Sequence changes in a nanobody designed against Candida albicans acyl-protein thioesterase 1

The target was acyl-protein thioesterase 1 from Candida albicans: MSVSAIRIPANGSSAKAAVIFLHGLGDSGDGWSWLPQLVSQSKLINDPINYVFPNAPKIPVTINNGFAMPAWFDIYELGNPHAKQDVTGFFKSCEVLKEFILEQHNKFNIPLEKIIIGGFSQGAAISLATLALLDTKIGGCVALSGFCPVRNEITDRYNKNPGVNFDTPIFQGHGTVDPVINYDYGKQTSELYKQLGFKNLKFNTYEGVAHSASEEELADVIKFIKNIVEK

The starting nanobody, numbered sequentially like the target, was: EVQLVESGGRLVRTGGSLRLSCAASGSTFSSYDMGWFRQAPGKEREVVALIASIGGPTWHADFVKGRFTISRDNAKNTVYLQMNSLKPEDTAVYYCAAYRSGSPKYYWGQGTQVTVSS

This is the structural model for those sequences.
């Protein structure tokens, strides 16, 4: 694997599904490793799930005065879709996520339709784009406070090679008071993916929520996971 | 766990100015997004202003835009709310909040009372 990950295997002898979730800028896989316990405590999902929380590499980050920190791609201006973008780093990180999808399918025998990818902030941006670029159909995608910094490049790639996930369920959630990724940027991102042909994208609005995943939003995410895993 | 202590709330006249401070301890301040919320008697707590941990983006509610400014000083582990052109409608208990980006967990201060008289 190109990066390390926090891995929380299913209880018992074999998993029936996998959730691969990418953290945001400056965070780590461990920053989201509480999610499996939250899912377990909900008692909504009986099938065993493998959880994977990949760690972004430490790279120099421009808005961090060039100091290295965990990041999926460099950021020149936070939350500005018209700024210079690290296109090369962005698509490299999409390939990293694909490695974890293939690992769960090939090494852990998880059916592709039972693999859910997702992320928060930068991780959500990577997850949405990876879903568009995959040549294998997977179970779903969760994008929390997500965006698309590579609108032209993803459009060009998708138009030249449309993928197979046009009806794959997508949960997109966004808070209305997010100071980092403005709500409008998230909404425009949902409109981009719908325009590309992603029929089953649902954009969920969380009033008064900042750059965070509220308890209400996480409850909705658990229901989304249940509907895919236990279908 | 982060602990937050607000200060600076007091009685001021309409049109006056006030600066609220929120001192943080117990955890790395620079990794938290911060915010100011307020709660008037008989009303729900509402967000006033937010400031991100990385890059410094801010958000201000429309009802305070142009009058209030959030800022932070990571060296002092402190977030501020500069409140100008105060109105009686700004009377409330003001709360400091901290959260890590993505996490549903908010940490709250005890609040500081701001009262704006005519």
């Amino acid at each position: 694997m190109s990066v390390s990950a926090i891995r929380i295997p299913a209880n018992g002898s074999s998993a029936k599904a996998a959730v691969i979730f990418l953290h945001g800028l400056g965070d780590s896989g461990d920053g989201w490793s509480w999610l499996p316990q939250l899912v377990s405590q909900s008692k909504l999902i009986n099938d065993p799930i493998n959880y994977v929380f990949p760690n972004a590499p430490k790279i120099p980050v421009t808005i961090n005065n060039g100091f290295a920190m965990p990041a999926w791609f460099d950021i020149y201006e936070l939350g500005n879709p018209h700024a210079k973008q690290d296109v090369t780093g962005f698509f490299k990180s999409c390939e990293v996520l694909k490695e974890f999808i293939l690992e769960q399918h090939n090494k852990f025998n998880i059916p592709l339709e039972k693999i859910i990818i997702g992320g928060f902030s930068q991780g959500a941006a990577i997850s949405l784009a990876t879903l568009a670029l995959l040549d294998t159909k997977i179970g779903g995608c969760v994008a929390l406070s997500g965006f698309c910094p590579v609108r032209n490049e993803i459009t060009d790639r998708y138009n030249k090679n449309p993928g197979v996930n046009f009806d794959t369920p997508i949960f997109q959630g966004h808070g209305t008071v997010d100071p980092v990724i403005n709500y409008d940027y998230g909404k425009q991102t949902s409109e981009l993916y719908k325009q590309l042909g992603f029929k089953n994208l649902k954009f969920n609005t969380y009033e008064g929520v900042a750059h965070s995943a509220s308890e209400e939003e996480l409850a909705d995410v658990i229901k989304f996971i249940k509907n895919i895993v236990e279908k | 766990e982060v602990q937050l202590v607000e200060s600076g709330g007091r009685l001021v006249r309409t049109g006056g100015s006030l600066r609220l401070s929120c001192a943080a301890s117990g955890s790395t301040f620079s990794s938290y997004d911060m915010g100011w919320f307020r709660q008037a008697p008989g009303k729900e707590r509402e967000v006033v202003a937010l400031i991100a941990s990385i890059g410094g983006p801010t958000w201000h509610a429309d009802f305070v835009k142009g009058r209030f400014t959030i800022s932070r000083d990571n060296a002092k582990n402190t977030v501020y709310l500069q409140m100008n052109s105060l109105k009686p409608e700004d009377t409330a208990v003001y709360y400091c909040a901290a959260y890590r980006s993505g996490s549903p967990k908010y940490y709250w201060g005890q609040g500081t009372q701001v009262t704006v008289s005519s």

However plausible, the structures and binding effects described here were computed and not measured.

The predicted effect of G102S/S103D on binding was unfavorable. In the binder's CDR3 loop, Gly102 had formed backbone-to-backbone hydrogen bonds with target His211 and Ala213. Ser102 instead lay against target Gly31 and Trp32 and bonded through its backbone to Trp34, while Asp103 only grazed the target. The pair apparently shifted the loop, and the starting design remained the reference.

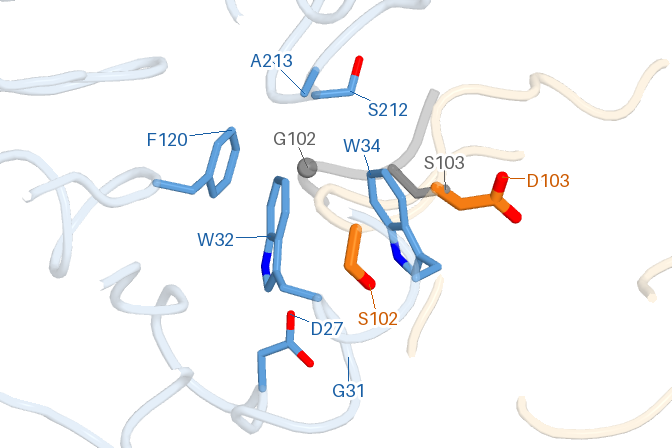
G102S/S103D is shown near target Gly31, Trp32, Trp34 and Ala213, with old side chains gray, new ones orange and target residues blue. Each close-up shows one of several predicted models, with close polar atoms joined by dashes; only those that persist from model to model count as bonds in the text.

Against the reference, R100S/S103L was predicted to lose heavily on binding. Binder Arg100 had only brushed target Asp27, and binder Ser103 target Ser212 and Ala213. The variant could not be placed reliably on the target, and these faint CDR3 contacts did not explain the loss.

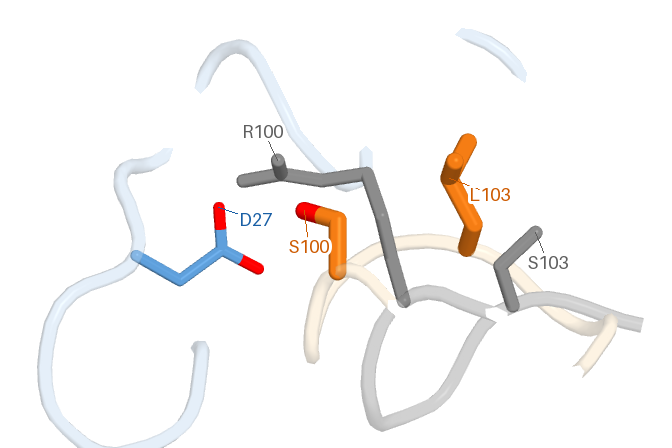
R100S/S103L is shown with target Asp27.

T58I registered as a possible neutral change in computed affinity and was not kept. Threonine and isoleucine at this CDR2 position both made only glancing contact with target Pro179. Binder Pro57 gained packing against target Val180, and binder Tyr106 a hydrogen bond to target Ser212, without evident benefit.

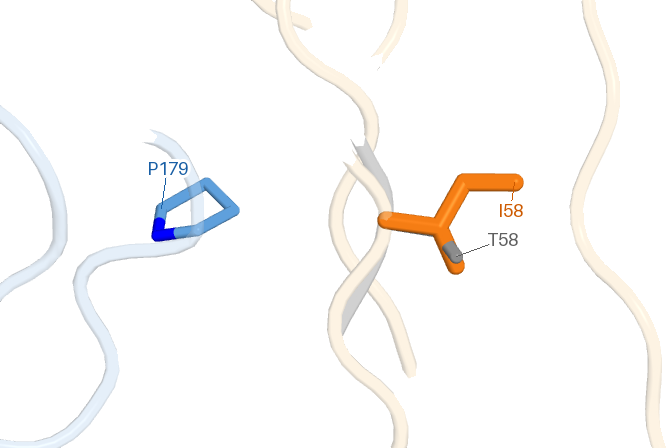
T58I is shown beside target Pro179.

The modelled effect of P57V/R100H on binding was roughly nil, leaving the reference unchanged. Binder Val57 preserved proline's nonpolar contact with target Leu78 and added Pro179, while binder His100 made no lasting contact. In CDR3, Tyr99 and Pro104 lost their packing against target Ser212 and Ser214, respectively.

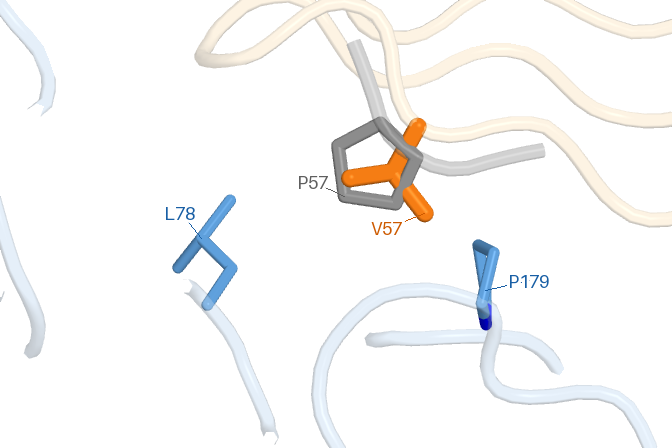
P57V is shown with target Leu78 and Pro179.

Compared with the reference, S53A/P57D was expected to bind more weakly. Binder position 53 had no stable contact in either form. Pro57 had rested against target Leu78, whereas Asp57 scarcely reached that residue or target Pro179. A carboxylate probably suited this nonpolar patch poorly, although the two changes were not separated.

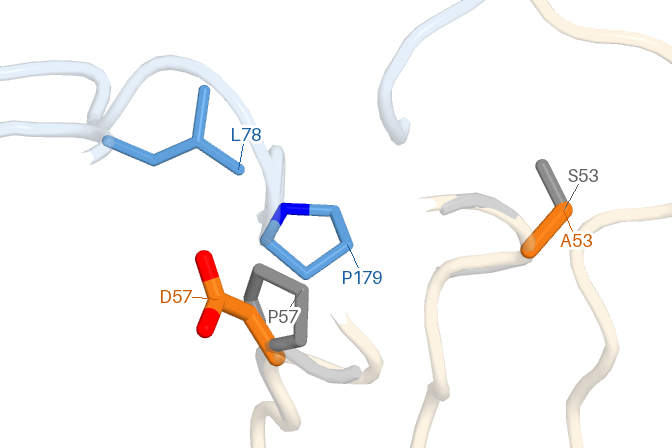
S53A/P57D is shown with target Leu78 and Pro179.

G56D/P57N emerged as a possible slight gain in predicted affinity and became the reference. Binder Asn57 still lay against target Leu78 and added hydrogen bonds to the backbone of target Leu78 and Pro179, which proline's side chain cannot form. Neither Gly56 nor Asp56 engaged the target consistently. This variant alone could not show which change helped.

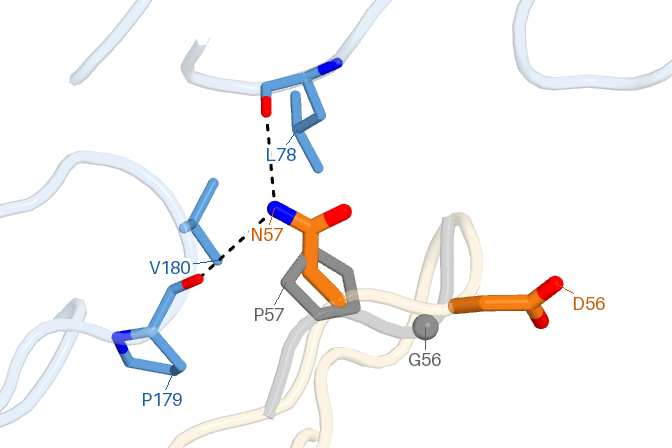
G56D/P57N is shown with target Leu78, Pro179 and Val180.

The computed effect of N57P on binding was favorable, and it was carried forward. The restored binder proline exchanged asparagine's hydrogen bonds for packing against target Leu78, Pro179 and Val180, suggesting that nonpolar fit mattered more here. The new reference differed from the start only by G56D, which isolated that change as beneficial. Lacking a stable contact, Asp56 may have acted through the shape of CDR2.

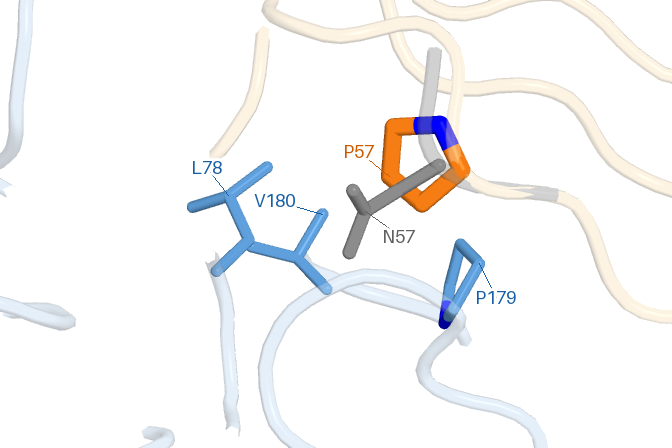
N57P is shown with target Leu78, Pro179 and Val180.

Against this reference, P57F/Y106N fell far behind in predicted binding. It replaced binder Pro57, seated on target Leu78, Pro179 and Val180, and binder Tyr106, which had skimmed target Ala210 and Ser212. No dependable bound arrangement was found. Phenylalanine may have been too bulky, but removal of the tyrosine could also have contributed.

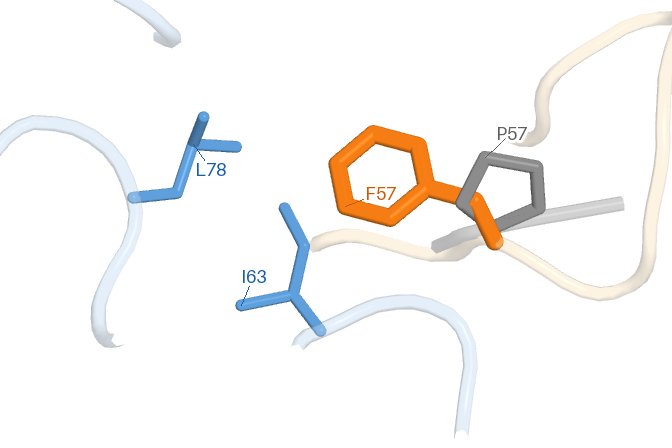
P57F is shown near target Ile63 and Leu78, with the old binder laid onto the new pose.

S101H was flagged as a possible large loss of computed affinity. Binder Ser101 had sat against target Phe120, and histidine kept that contact while also reaching target His211. However, binder Val47, Leu50 and Pro104 lost their packing against target Val177, Ala210 and Trp34, respectively. Accommodating the ring apparently disturbed other parts of the interface.

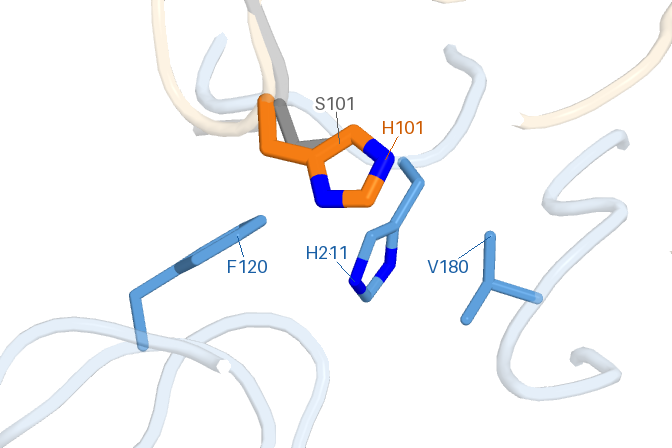
S101H is shown with target Phe120, Val180 and His211.

For I54V, the predicted effect on binding was unfavorable. Ile54 in CDR2 had spanned target Leu25, Ile63 and Met69, while valine, one carbon smaller, reached only the first two. This hydrophobic patch seemed to need the full length of isoleucine.

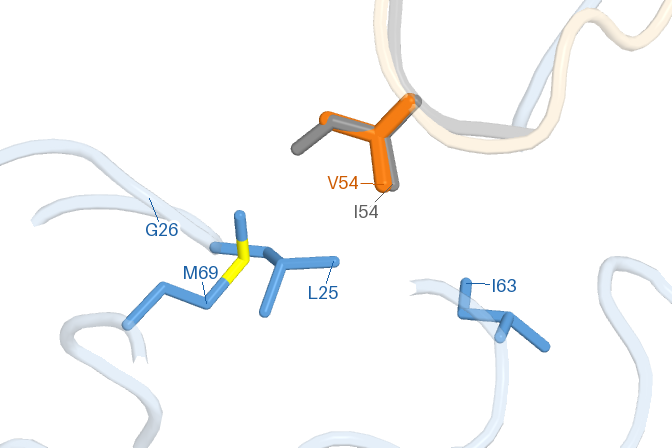
I54V is shown with target Leu25, Ile63 and Met69.

Relative to the reference, Y99F/S101G was expected to bind far more weakly. Lacking the hydroxyl, binder Phe99 kept its packing with target Ala210 but lost Ser212. Binder Gly101 only brushed target Phe120 and nearby residues. Binder Gly102 traded its backbone bond with target His211 for one to Trp34, and binder Ile54 and Pro57 lost target Met69 and Val180, respectively. Either change could have been responsible.

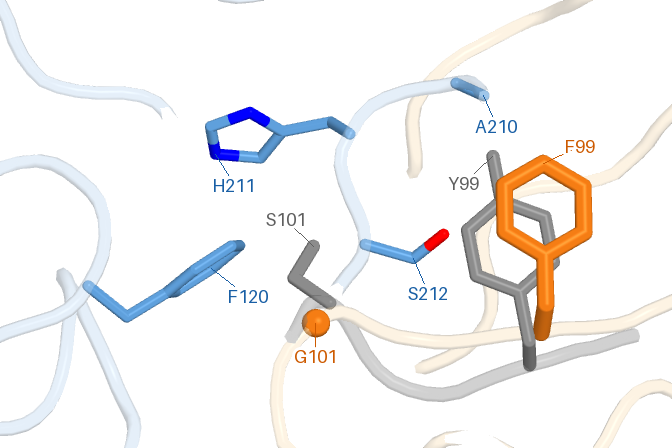
Y99F/S101G is shown with target Phe120, Ala210, His211 and Ser212.

W59I/S101N appeared to leave modelled affinity about the same and was not adopted. In CDR2, Ile59 covered target Val177 and Pro179 as tryptophan had. Binder Asn101 left target Phe120, packed against and hydrogen-bonded to target Asp27, and bonded through its backbone to target Trp32. The same contacts with target Met69, Val180 and His211 disappeared as in the preceding variant, so the new polar bonds may have compensated.

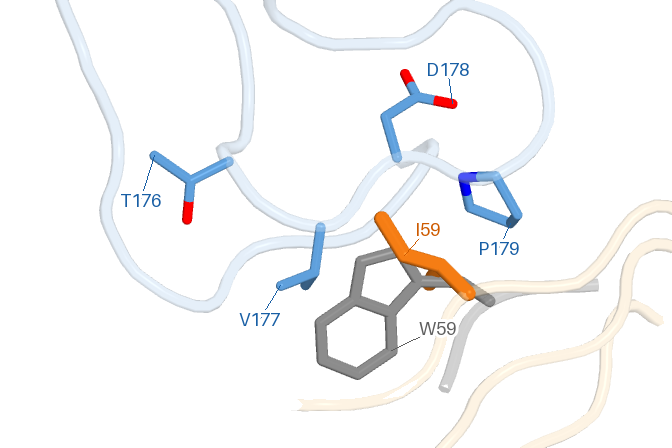
W59I is shown with target Thr176, Val177, Asp178 and Pro179.

The predicted effect of Y32L/D56N on binding was slightly favorable, and this variant became the reference. Neither binder position 32, in CDR1, nor position 56, in CDR2, held a stable target contact before or after. The contacts therefore did not explain the gain.

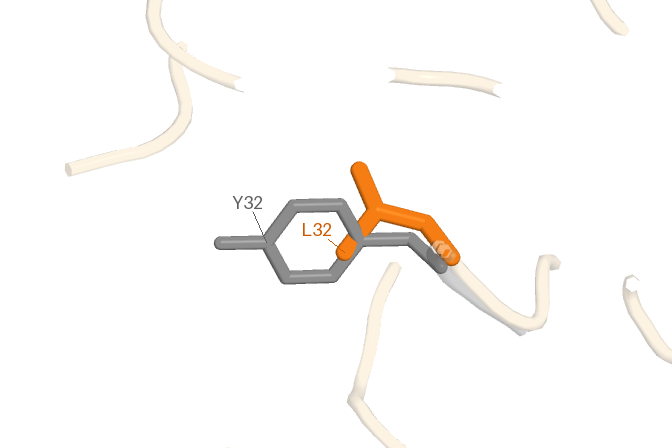
Y32L is shown with no target residue close enough to be drawn.

Against the updated reference, G55V/P57N lost by a wide margin in computed binding. Binder Gly55 had grazed target Ile63, whereas Val55 pressed against target Ile63 and Leu78. Binder Ile54 lost the former and gained the latter, as though displaced by the valine. Asn57 replaced proline's packing with a hydrogen bond to the backbone of target Pro179. Because asparagine had already fared worse than proline, the valine could not be assigned the whole loss.

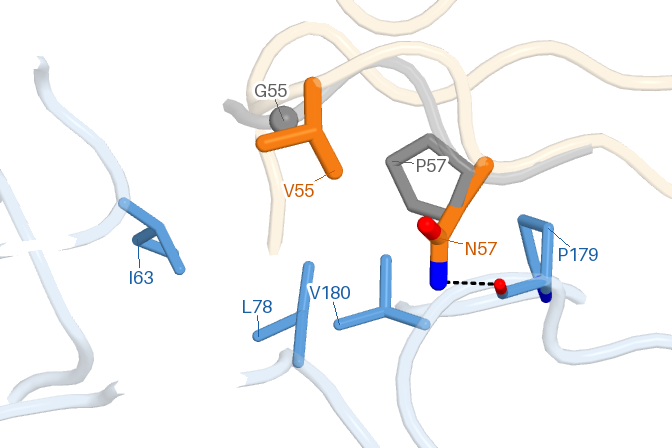
G55V/P57N is shown with target Ile63, Leu78, Pro179 and Val180.

T58P/S103F registered as a possible severe drop in predicted affinity. Binder Thr58 had made marginal contact with target Pro179, as had binder Ser103 with target Ser212 and Ala213, and the variant yielded no trustworthy complex. Proline may have distorted the CDR2 backbone, or phenylalanine may have crowded CDR3.

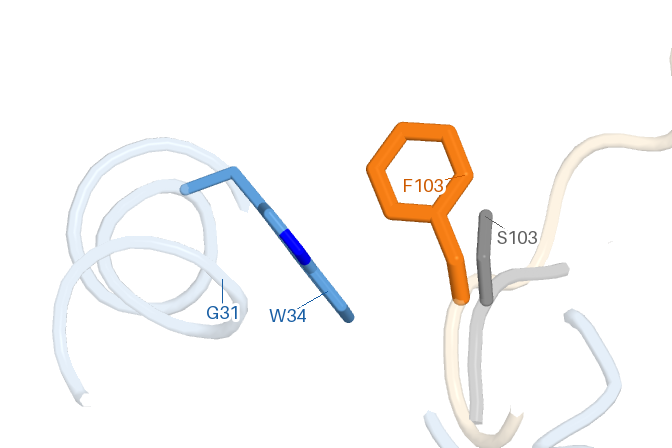
S103F is shown with target Gly31 and Trp34.

The modelled effect of A52L/S101V on binding was strongly unfavorable. Binder Ala52 had lightly touched target Pro179 and Val180, and binder Ser101 had rested on target Phe120. Both changes enlarged small interface residues, so crowding was plausible, but the variant's placement was too uncertain to confirm it.

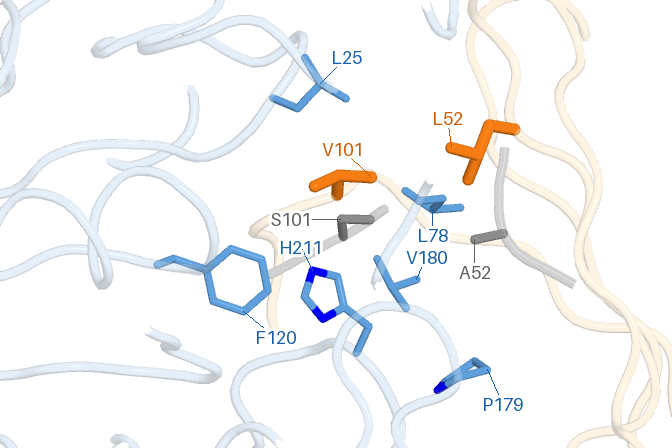
A52L/S101V is shown with target Phe120, Pro179, Val180 and His211.

Compared with the reference, S101I was predicted to bind far less well. Replacing the binder serine beside target Phe120 was by itself enough to leave no reliable bound model. Together with the histidine and valine variants, this suggested little room for a ring or for branching close to the backbone.

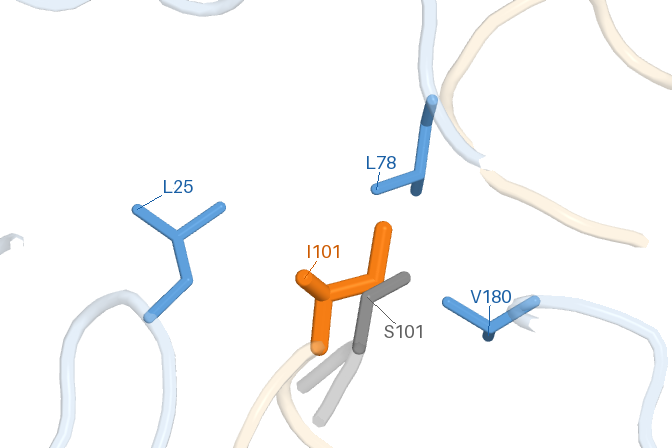
S101I is shown near target Leu25, Leu78 and Val180, with the old binder laid onto the new pose.

The best design carried Y32L/G56N relative to the start, had a confidently modelled interface and was predicted to bind far better: EVQLVESGGRLVRTGGSLRLSCAASGSTFSSLDMGWFRQAPGKEREVVALIASIGNPTWHADFVKGRFTISRDNAKNTVYLQMNSLKPEDTAVYYCAAYRSGSPKYYWGQGTQVTVSS

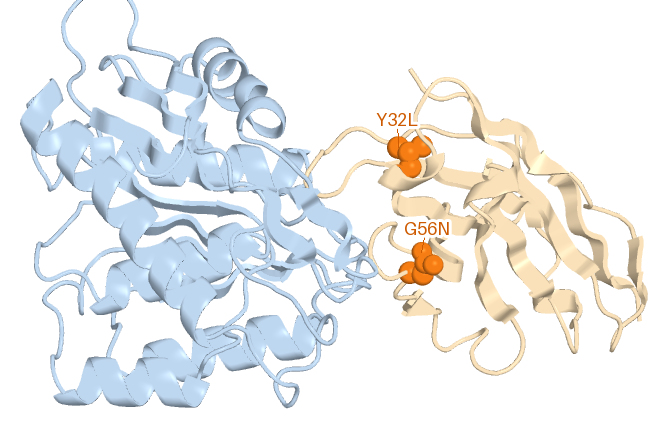
The final complex is shown with the target pale blue, the binder pale orange and the Y32L/G56N side chains as orange spheres.

Overall, the predictions favored a binder that covered the target's nonpolar patches with hydrophobic side chains, mostly from CDR2. Binder Ile54 reached target Leu25, Ile63 and Met69, and the compact binder Pro57 fitted target Leu78, Pro179 and Val180. Framework Val47 and CDR2 Leu50 and Trp59 gathered around target Val177, with the latter two also covering target Pro179. Valine at binder position 57 and isoleucine at 59 were each tolerated within paired changes. Replacing binder Gly56 with a polar residue also helped, despite the absence of a stable contact.

In CDR3, the predictions favored Tyr99 against target Ala210 and Ser212, a small polar Ser101 against target Phe120, Gly102 bonded to the backbone of target His211 and Ala213, and Pro104 against target Trp34, Ser214 and Leu218. In the binder, they argued against shortening Ile54, exchanging Pro57 for asparagine, or placing histidine or isoleucine at 101. With less certainty, because the changes came in pairs, they also disfavored aspartate or phenylalanine at 57, glycine or valine at 101, and larger side chains at 52, 55, 102 and 103.